Biochemist: The target is a DUF4258 domain-containing protein from a Micrarchaeota archaeon.

Target sequence: MRLSKGELELVFSLHAVFRAEERGIDGRTLKAVVATGSFEKFGKNGLKIVKQTRDGRIVLVCRFLKPGLVKILTVEKAD

Starting nanobody, numbered sequentially along the chain: EVQLVESGGGLVQAGESLRLSCAASGSISSNYIMGWYRQPPGKQREGVAAIDSGGGTRYAESVKGRFAISKANAKNTVYLQMNSLRPEDTAVYYCKVIVWIEFYWGQGTQVTVSS

Structure prediction before any mutation:
Amino acid sequence: MRLSKGELELVFSLHAVFRAEERGIDGRTLKAVVATGSFEKFGKNGLKIVKQTRDGRIVLVCRFLKPGLVKILTVEKAD
Amino acid sequence: EVQLVESGGGLVQAGESLRLSCAASGSISSNYIMGWYRQPPGKQREGVAAIDSGGGTRYAESVKGRFAISKANAKNTVYLQMNSLRPEDTAVYYCKVIVWIEFYWGQGTQVTVSS
């Protein structure tokens, strides 16, 4: 199934916010990853949003809570 | 759009308590994170405590056991109960709210703890 960013509502988990803060990823960068990152579905309800940024390669690991609603479970960064 | 009003700061002596409030106005969904950050004099802003809409909490290690974050179910309001205050807790305390992927900051309230 192909999804566009404008068709999804995304919400951060507390854990994801904490992980982003640990990695020095600010909210502006997170919004940019959501806006321009590549969407990759995995498993039944999994979604990854991936973007190479000047701060490193950022991956938002997400799960669909219901059609059209996605929760960002954690944030990963590799330099 | 969300606007934040912090209150409850002030000057207290070491060992005393303060309770901070942050009321969020505007449209807030059922999915949010609210938290407190502080900026000590001459230092960078640091996280203090956060709570999500489901009641999950996190605390900075330096405040565990002394500070408690809570929320009012009906009012889009988060509280920070600060007990056993120390001079090193002196800072401007900021409320931060995340609704969906949008981040909002309060203007800050001063907390000063004298010995």
């Amino acid at each position: 199934m192909r999804l566009s960013k404008g068709e999804l509502e995304l919400v951060f988990s507390l854990h994801a916010v904490f992980r982003a803060e640990e990695r020095g990823i600010d909210g502006r960068t997170l919004k940019a990853v959501v806006a321009t990152g590549s969407f990759e579905k995995f498993g039944k309800n999994g979604l990854k949003i991936v973007k190479q940024t000047r701060d490193g390669r950022i991956v938002l690991v997400c799960r669909f809570l219901k059609p059209g609603l996605v929760k960002i479970l954690t944030v990963e960064k590799a330099d | 759009e969300v606007q934040l009003v912090e209150s409850g700061g002030g000057l207290v002596q070491a060992g005393e308590s303060l309770r901070l409030s942050c009321a969020a106005s505007g449209s807030i969904s059922s999915n949010y994170i609210m938290g407190w950050y502080r900026q000590p004099p001459g230092k960078q802003r640091e996280g203090v405590a956060a709570i999500d809409s489901g009641g999950g909490t996190r605390y900075a290690e330096s405040v565990k056991g002394r500070f408690a974050i809570s929320k009012a179910n009906a009012k889009n309001t988060v509280y920070l109960q600060m007990n056993s205050l120390r001079p090193e807790d002196t800072a401007v305390y900021y409320c931060k709210v995340i609704v969906w992927i949008e981040f909002y900051w309060g203007q800050g309230t001063q907390v000063t703890v004298s010995s």

Structural biologist: The structures and effects described here come from a prediction model, so real binding may differ.

Biochemist: Is the I101P/F103W mutant predicted to retain less affinity than the starting nanobody?

Structural biologist: No, it is predicted to keep about the same. In CDR3, I101 lies against the target's L10, F12 and V34, while proline instead touches K31 and forms a backbone hydrogen bond with it. W103 keeps the contacts with target F12 and G27 and adds L30, and the nanobody's W100 gains F12, L30 and K31. Gains and losses may cancel. The starting sequence remains the working design.

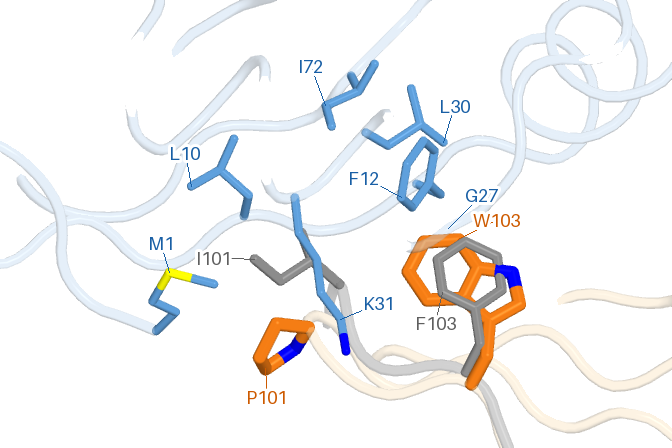
I101P/F103W near target L10, F12, L30 and K31, with old side chains gray, new ones orange and target residues blue. Throughout, dashed lines are the polar contacts of just the one model drawn; some don't hold up in repeat predictions, and the text doesn't count them.

Biochemist: How does I98L change the predicted affinity?

Structural biologist: It probably lowers it. This CDR3 residue switches from the target's V17 to F12, and the nanobody's F103 loses its own contact with F12. Leucine is as hydrophobic as isoleucine but branches farther from the backbone, so shape seems to be the problem.

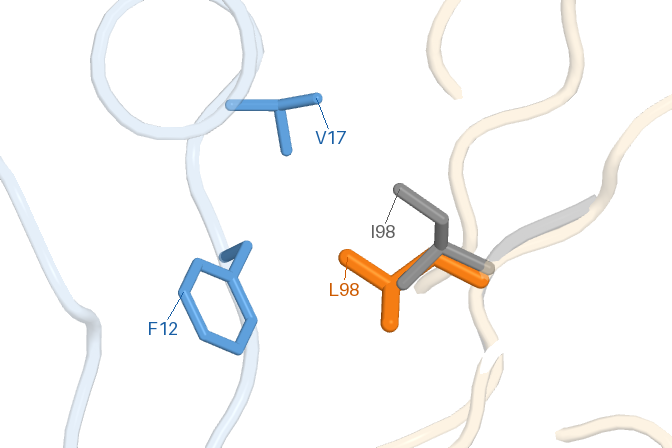
I98L with target F12 and V17.

Biochemist: Would F103W alone be expected to raise or lower binding?

Structural biologist: Neither, most likely. The larger ring still covers target F12 and G27 and extends to V17 and L30. There is apparently room for it, but the extra contact brings no clear benefit, so F103 stays.

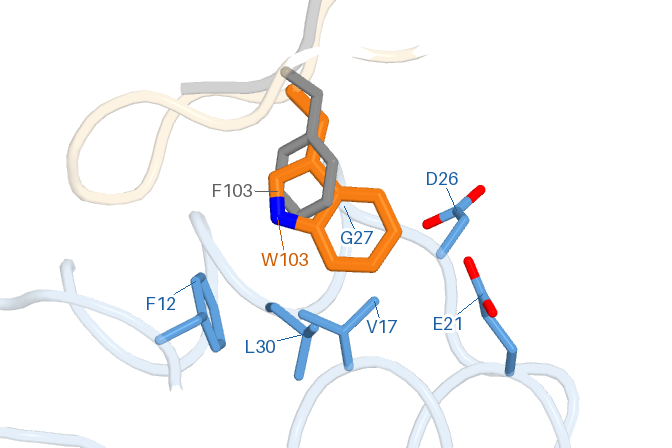
F103W with target F12, V17, G27 and L30.

Biochemist: Is I101V expected to weaken the hold on the target?

Structural biologist: No, predicted affinity is about the same. Valine, one carbon shorter, keeps target L10 and F12 but no longer reaches V34. That contact seems dispensable here. The working design keeps isoleucine.

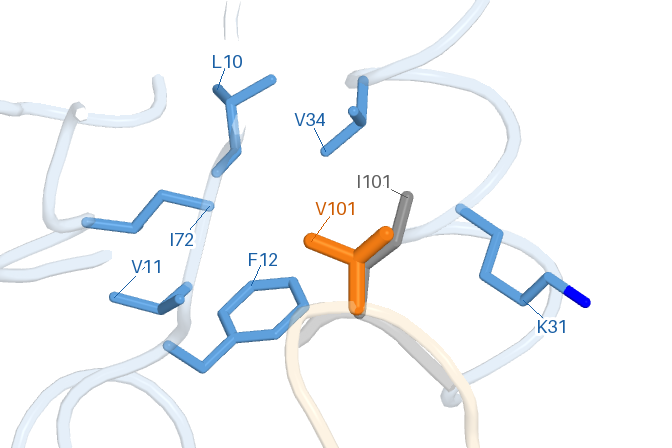
I101V with target L10, F12 and V34.

Biochemist: What does W100I do to the computed affinity?

Structural biologist: It probably reduces it. The CDR3 tryptophan rests across the target's E9, L10, V11 and L69, and with isoleucine the model cannot place the nanobody reliably. A compact hydrocarbon may be unable to replace that broad contact while offering nothing polar in exchange.

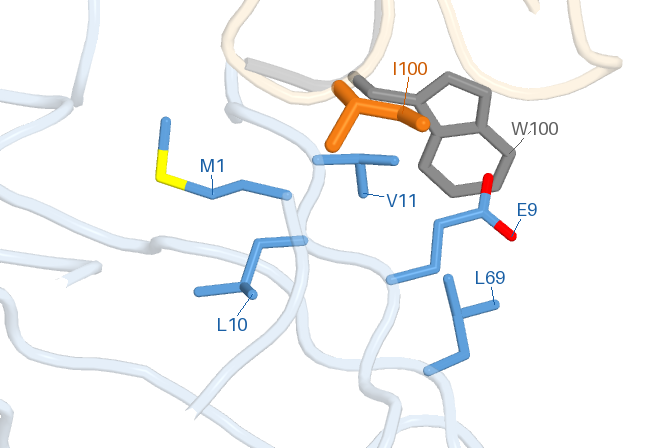
W100I with target E9, L10, V11 and L69.

Biochemist: Is T57I/E102W predicted to raise or lower binding?

Structural biologist: Lower it, most likely. Position 57 in CDR2 only grazes target L14 with either side chain. In CDR3, E102 forms a salt bridge with target K31, whereas tryptophan merely leans on that lysine. Losing the charge pair is a plausible cause, though the two substitutions are not separated.

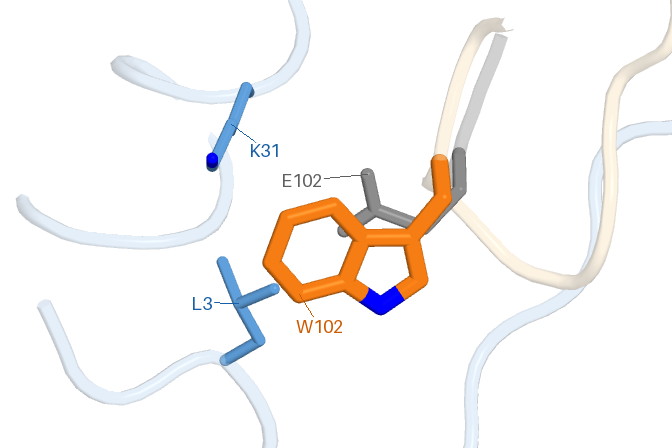
E102W with target L3 and K31.

Biochemist: Is the I101K mutant expected to retain less affinity than the working design?

Structural biologist: Yes, far less is predicted, and no dependable binding geometry emerges. Isoleucine sits among the target's hydrophobic L10, F12 and V34. Lysine would bring a positive charge to that patch, close to the target's own K31, which is presumably costly.

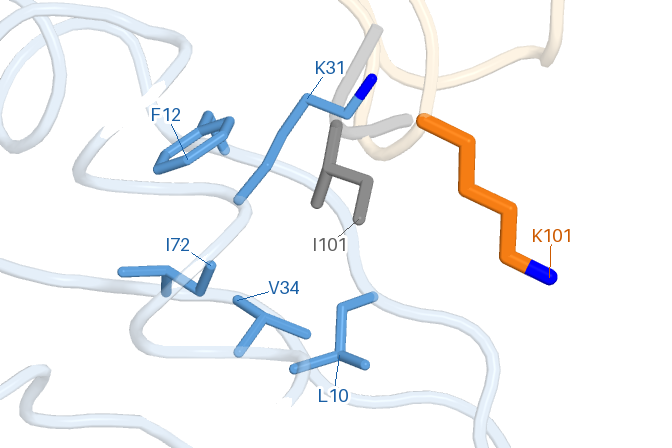
I101K laid onto the earlier design's pose, with target L10, F12, K31 and V34.

Biochemist: How does A50F/F103H affect the modelled affinity?

Structural biologist: It probably lowers it sharply. A50 in CDR2 only brushes target L14, while F103 lies on F12 and G27. The mutant's placement is too uncertain to read new contacts. A bulky ring at 50 could crowd the interface, or the more polar histidine could suit F12 poorly, or both.

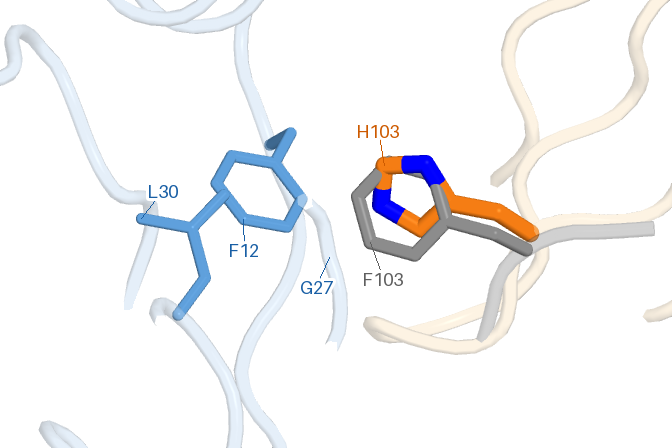
F103H with target F12, G27 and L30.

Biochemist: Would I98N be expected to strengthen or weaken binding?

Structural biologist: Weaken it greatly, most likely. Isoleucine's contact with target V17 gives way to a complex the model cannot settle. Asparagine lacks the branch next to the backbone and puts an amide by a hydrophobic surface, where it may find no hydrogen-bond partner.

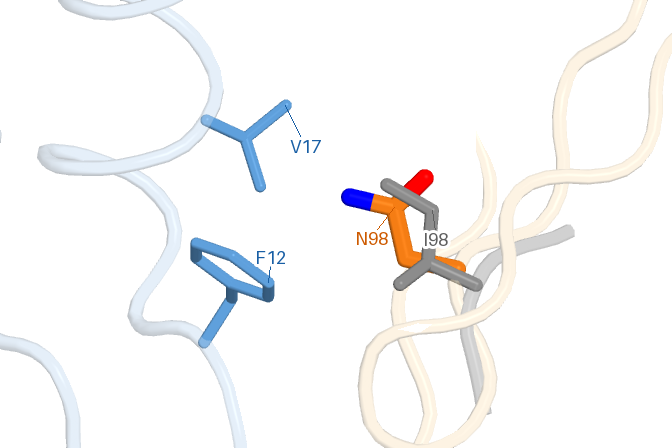
I98N with target F12 and V17.

Biochemist: Does I101F leave the nanobody with less predicted affinity?

Structural biologist: Yes, less is expected, and the docking becomes uncertain. Phenylalanine is hydrophobic, but its rigid ring may fit poorly where isoleucine meets target L10, F12 and V34. Given the valine result, this spot seems to accept a smaller side chain more readily than a larger one.

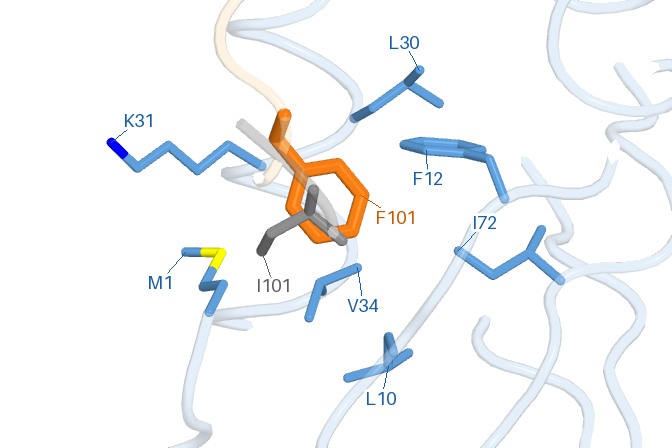
I101F with target L10, F12, K31 and V34.

Biochemist: How does D52F change the computed affinity?

Structural biologist: It probably causes a large drop. This CDR2 aspartate makes only glancing contact with target L14, and the mutant has no convincing bound arrangement. So light a contact doesn't explain the loss. Perhaps the aspartate supports the shape of its loop.

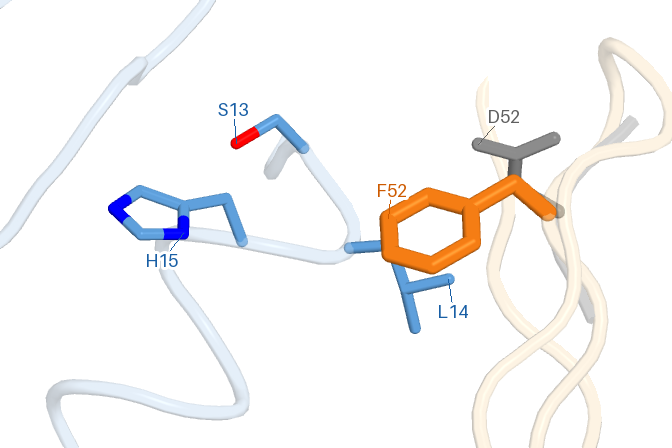
D52F laid onto the earlier design's pose, with target S13, L14 and H15.

Biochemist: Would I33Y/R58F be expected to raise or lower binding?

Structural biologist: Lower it substantially, most likely. I33 in CDR1 fits against target F12, S13 and L14, and R58 in CDR2 lies along L14 and F18. With both made aromatic, the model finds no trustworthy placement. The rings may crowd the area around L14, but I can't assign the loss to either one.

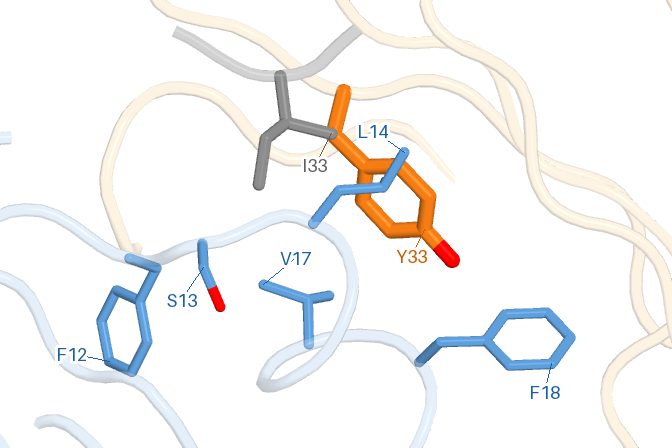
I33Y with target F12, S13, L14, V17 and F18.

Biochemist: Is the W100N mutant expected to retain less affinity than the working design?

Structural biologist: No, it is predicted to hold more. Asparagine gives up tryptophan's packing on target L10 and L69 but still touches E9 and V11. It hydrogen-bonds to E9, and its backbone forms a hydrogen bond with the backbone of F12. Since isoleucine does worse here, the gain probably comes from polar pairing along this target strand rather than smaller size alone. W100N enters the working design.

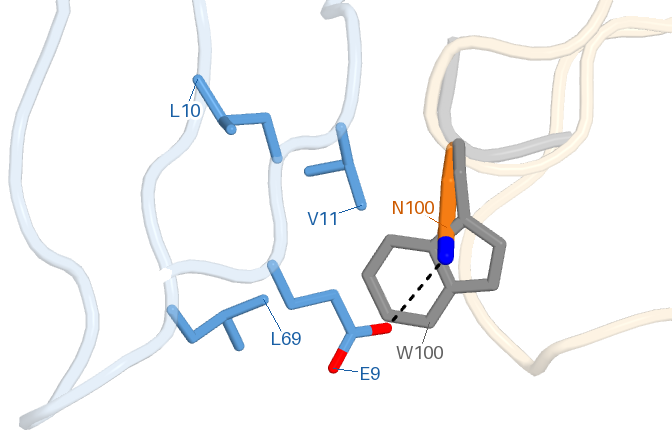
W100N with target E9, L10, V11 and L69.

Biochemist: On that background, what does I101L/F103L do to the predicted affinity?

Structural biologist: It probably lowers it. L101 keeps the contacts with target L10, F12 and V34. F103, which in the working design now meets F12, G27 and K31, becomes a leucine that scarcely reaches G27, while the nanobody's I98 picks up F12. The contacts point toward the missing ring, although L101 could contribute.

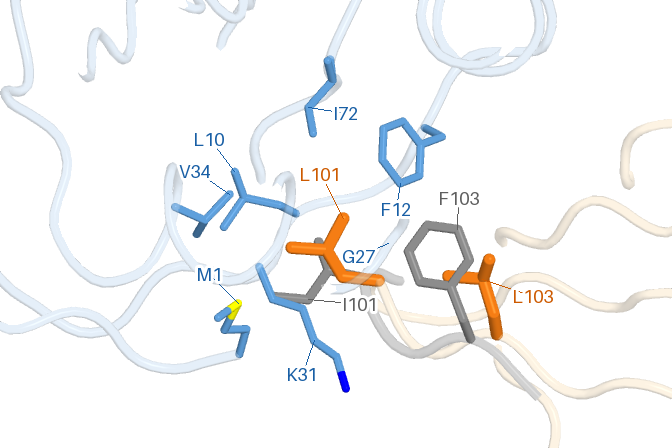
I101L/F103L with target L10, F12, G27, K31 and V34.

Biochemist: Is F103S expected to raise or lower binding?

Structural biologist: Lower it, most likely. Serine makes no lasting contact where the ring touches target F12, G27 and K31. The nanobody's I98 gains F12 and I101 gains K31, while I33 loses S13. The neighbors apparently cannot compensate, which suggests that position 103 needs a large nonpolar face.

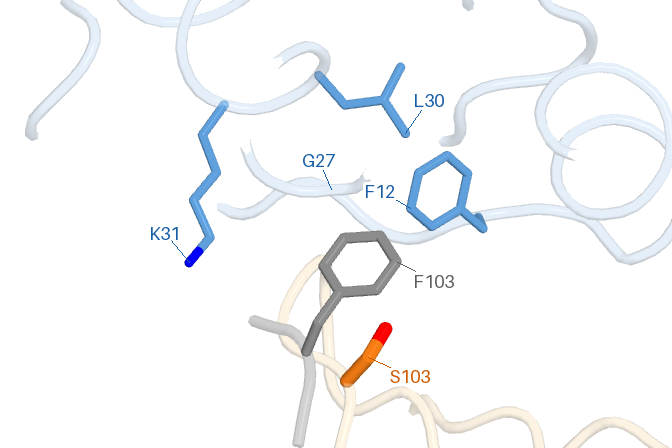
F103S with target F12, G27, L30 and K31.

Biochemist: Is the D52N mutant expected to lose affinity?

Structural biologist: Yes, a great deal, according to the prediction. In the working design D52 now rests against target L14, but asparagine hardly touches it. The nanobody's R58 also loses L14, and I33 loses S13. The two side chains are nearly the same size, so the carboxylate may help organize this part of the binding surface.

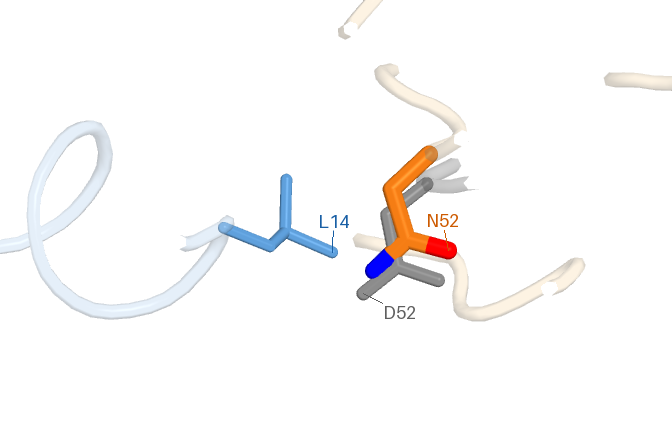
D52N with target L14.

Biochemist: And how does D52Y change the modelled affinity?

Structural biologist: It probably lowers it steeply. Tyrosine still contacts target L14, while the nanobody's I101 trades L10 for K31. Those small shifts don't account for the drop. All three replacements at 52 remove the negative charge, which again suggests a role for the carboxylate. D52 stays.

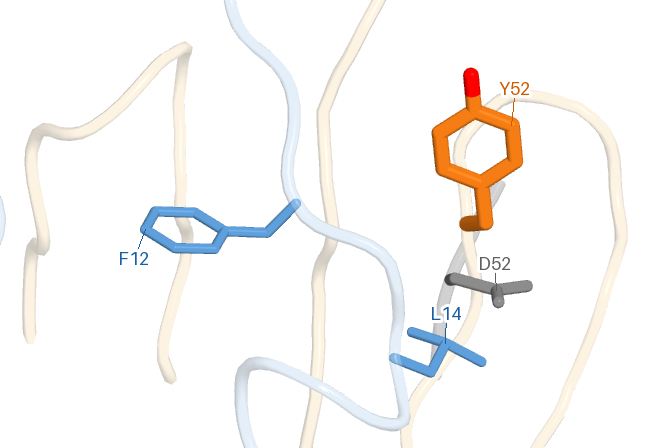
D52Y with target F12 and L14.

Biochemist: Relative to the working design, would R58K/I98T be expected to raise or lower binding?

Structural biologist: Raise it considerably, most likely. K58 keeps target L14 and F18 and packs against H15, where arginine makes a hydrogen bond. T98 touches F12 in place of V17. The framework contacts change too: the nanobody's Y37 gains F18, Q44 hydrogen-bonds to the backbone of E22, and R45 meets E21. Meanwhile target E21 loses its hydrogen bond with Y37 and its salt bridge with the nanobody's K96.

Threonine keeps isoleucine's branch next to the backbone, unlike leucine or asparagine, and its smaller size may let the nanobody settle differently against the helix. Neither substitution appears alone, so the credit belongs to the pair. Both are carried forward.

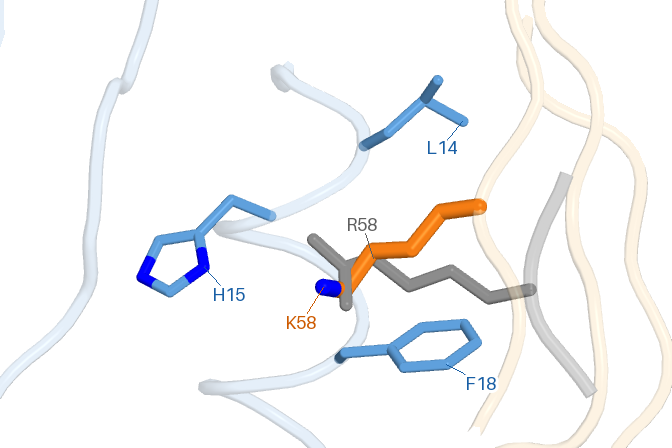
R58K with target L14, H15 and F18.

Biochemist: Is N31H predicted to retain less affinity than that design?

Structural biologist: No, it is expected to retain about the same. Asparagine and histidine at this CDR1 position both touch target V11, and the ring adds no new contact. N31 stays.

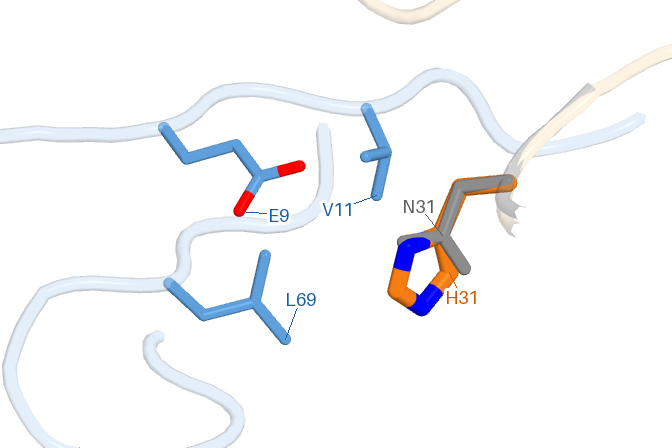
N31H with target E9, V11 and L69.

Biochemist: Which design comes out best overall?

Structural biologist: R58K/I98T/W100N, which has a confidently modelled interface and is predicted to bind far better than the starting nanobody.

Its sequence: EVQLVESGGGLVQAGESLRLSCAASGSISSNYIMGWYRQPPGKQREGVAAIDSGGGTKYAESVKGRFAISKANAKNTVYLQMNSLRPEDTAVYYCKVTVNIEFYWGQGTQVTVSS

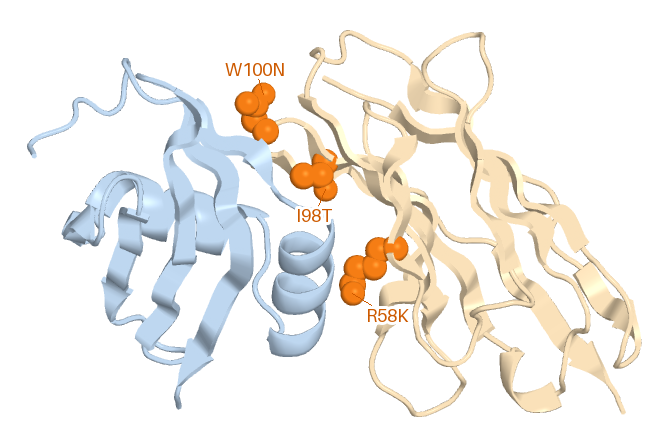
The whole final complex, with the target pale blue, the nanobody pale orange and the side chains that differ from the start as orange spheres.

Biochemist: What does this target want from a binder?

Structural biologist: The predictions favor hydrophobic cover around the target's F12, which the nanobody's I33, T98, I101 and F103 all touch. They favor a compact aliphatic residue at 101, isoleucine or valine, and a large aromatic at 103, phenylalanine or tryptophan. At 98 a side chain branched next to the backbone seems preferred, with threonine doing best in combination with K58. Around target L14, they favor keeping I33 and D52, with K58 extending to H15 and F18.

Polar partners surround that core. In the final model the nanobody's N100 hydrogen-bonds to target E9 and the backbone of L10, E102 pairs with K31, and framework R45 forms a salt bridge with E21. Nearby, its Y37 lies against target F18 and E21, and Q44 bonds to the backbone of E22.

The predictions argue against lysine or phenylalanine at 101, serine at 103, leucine or asparagine at 98, isoleucine at 100, and replacing D52. Mutants that add aromatic bulk near target L14 or remove the E102 charge also fare poorly, although most of those carry a second substitution.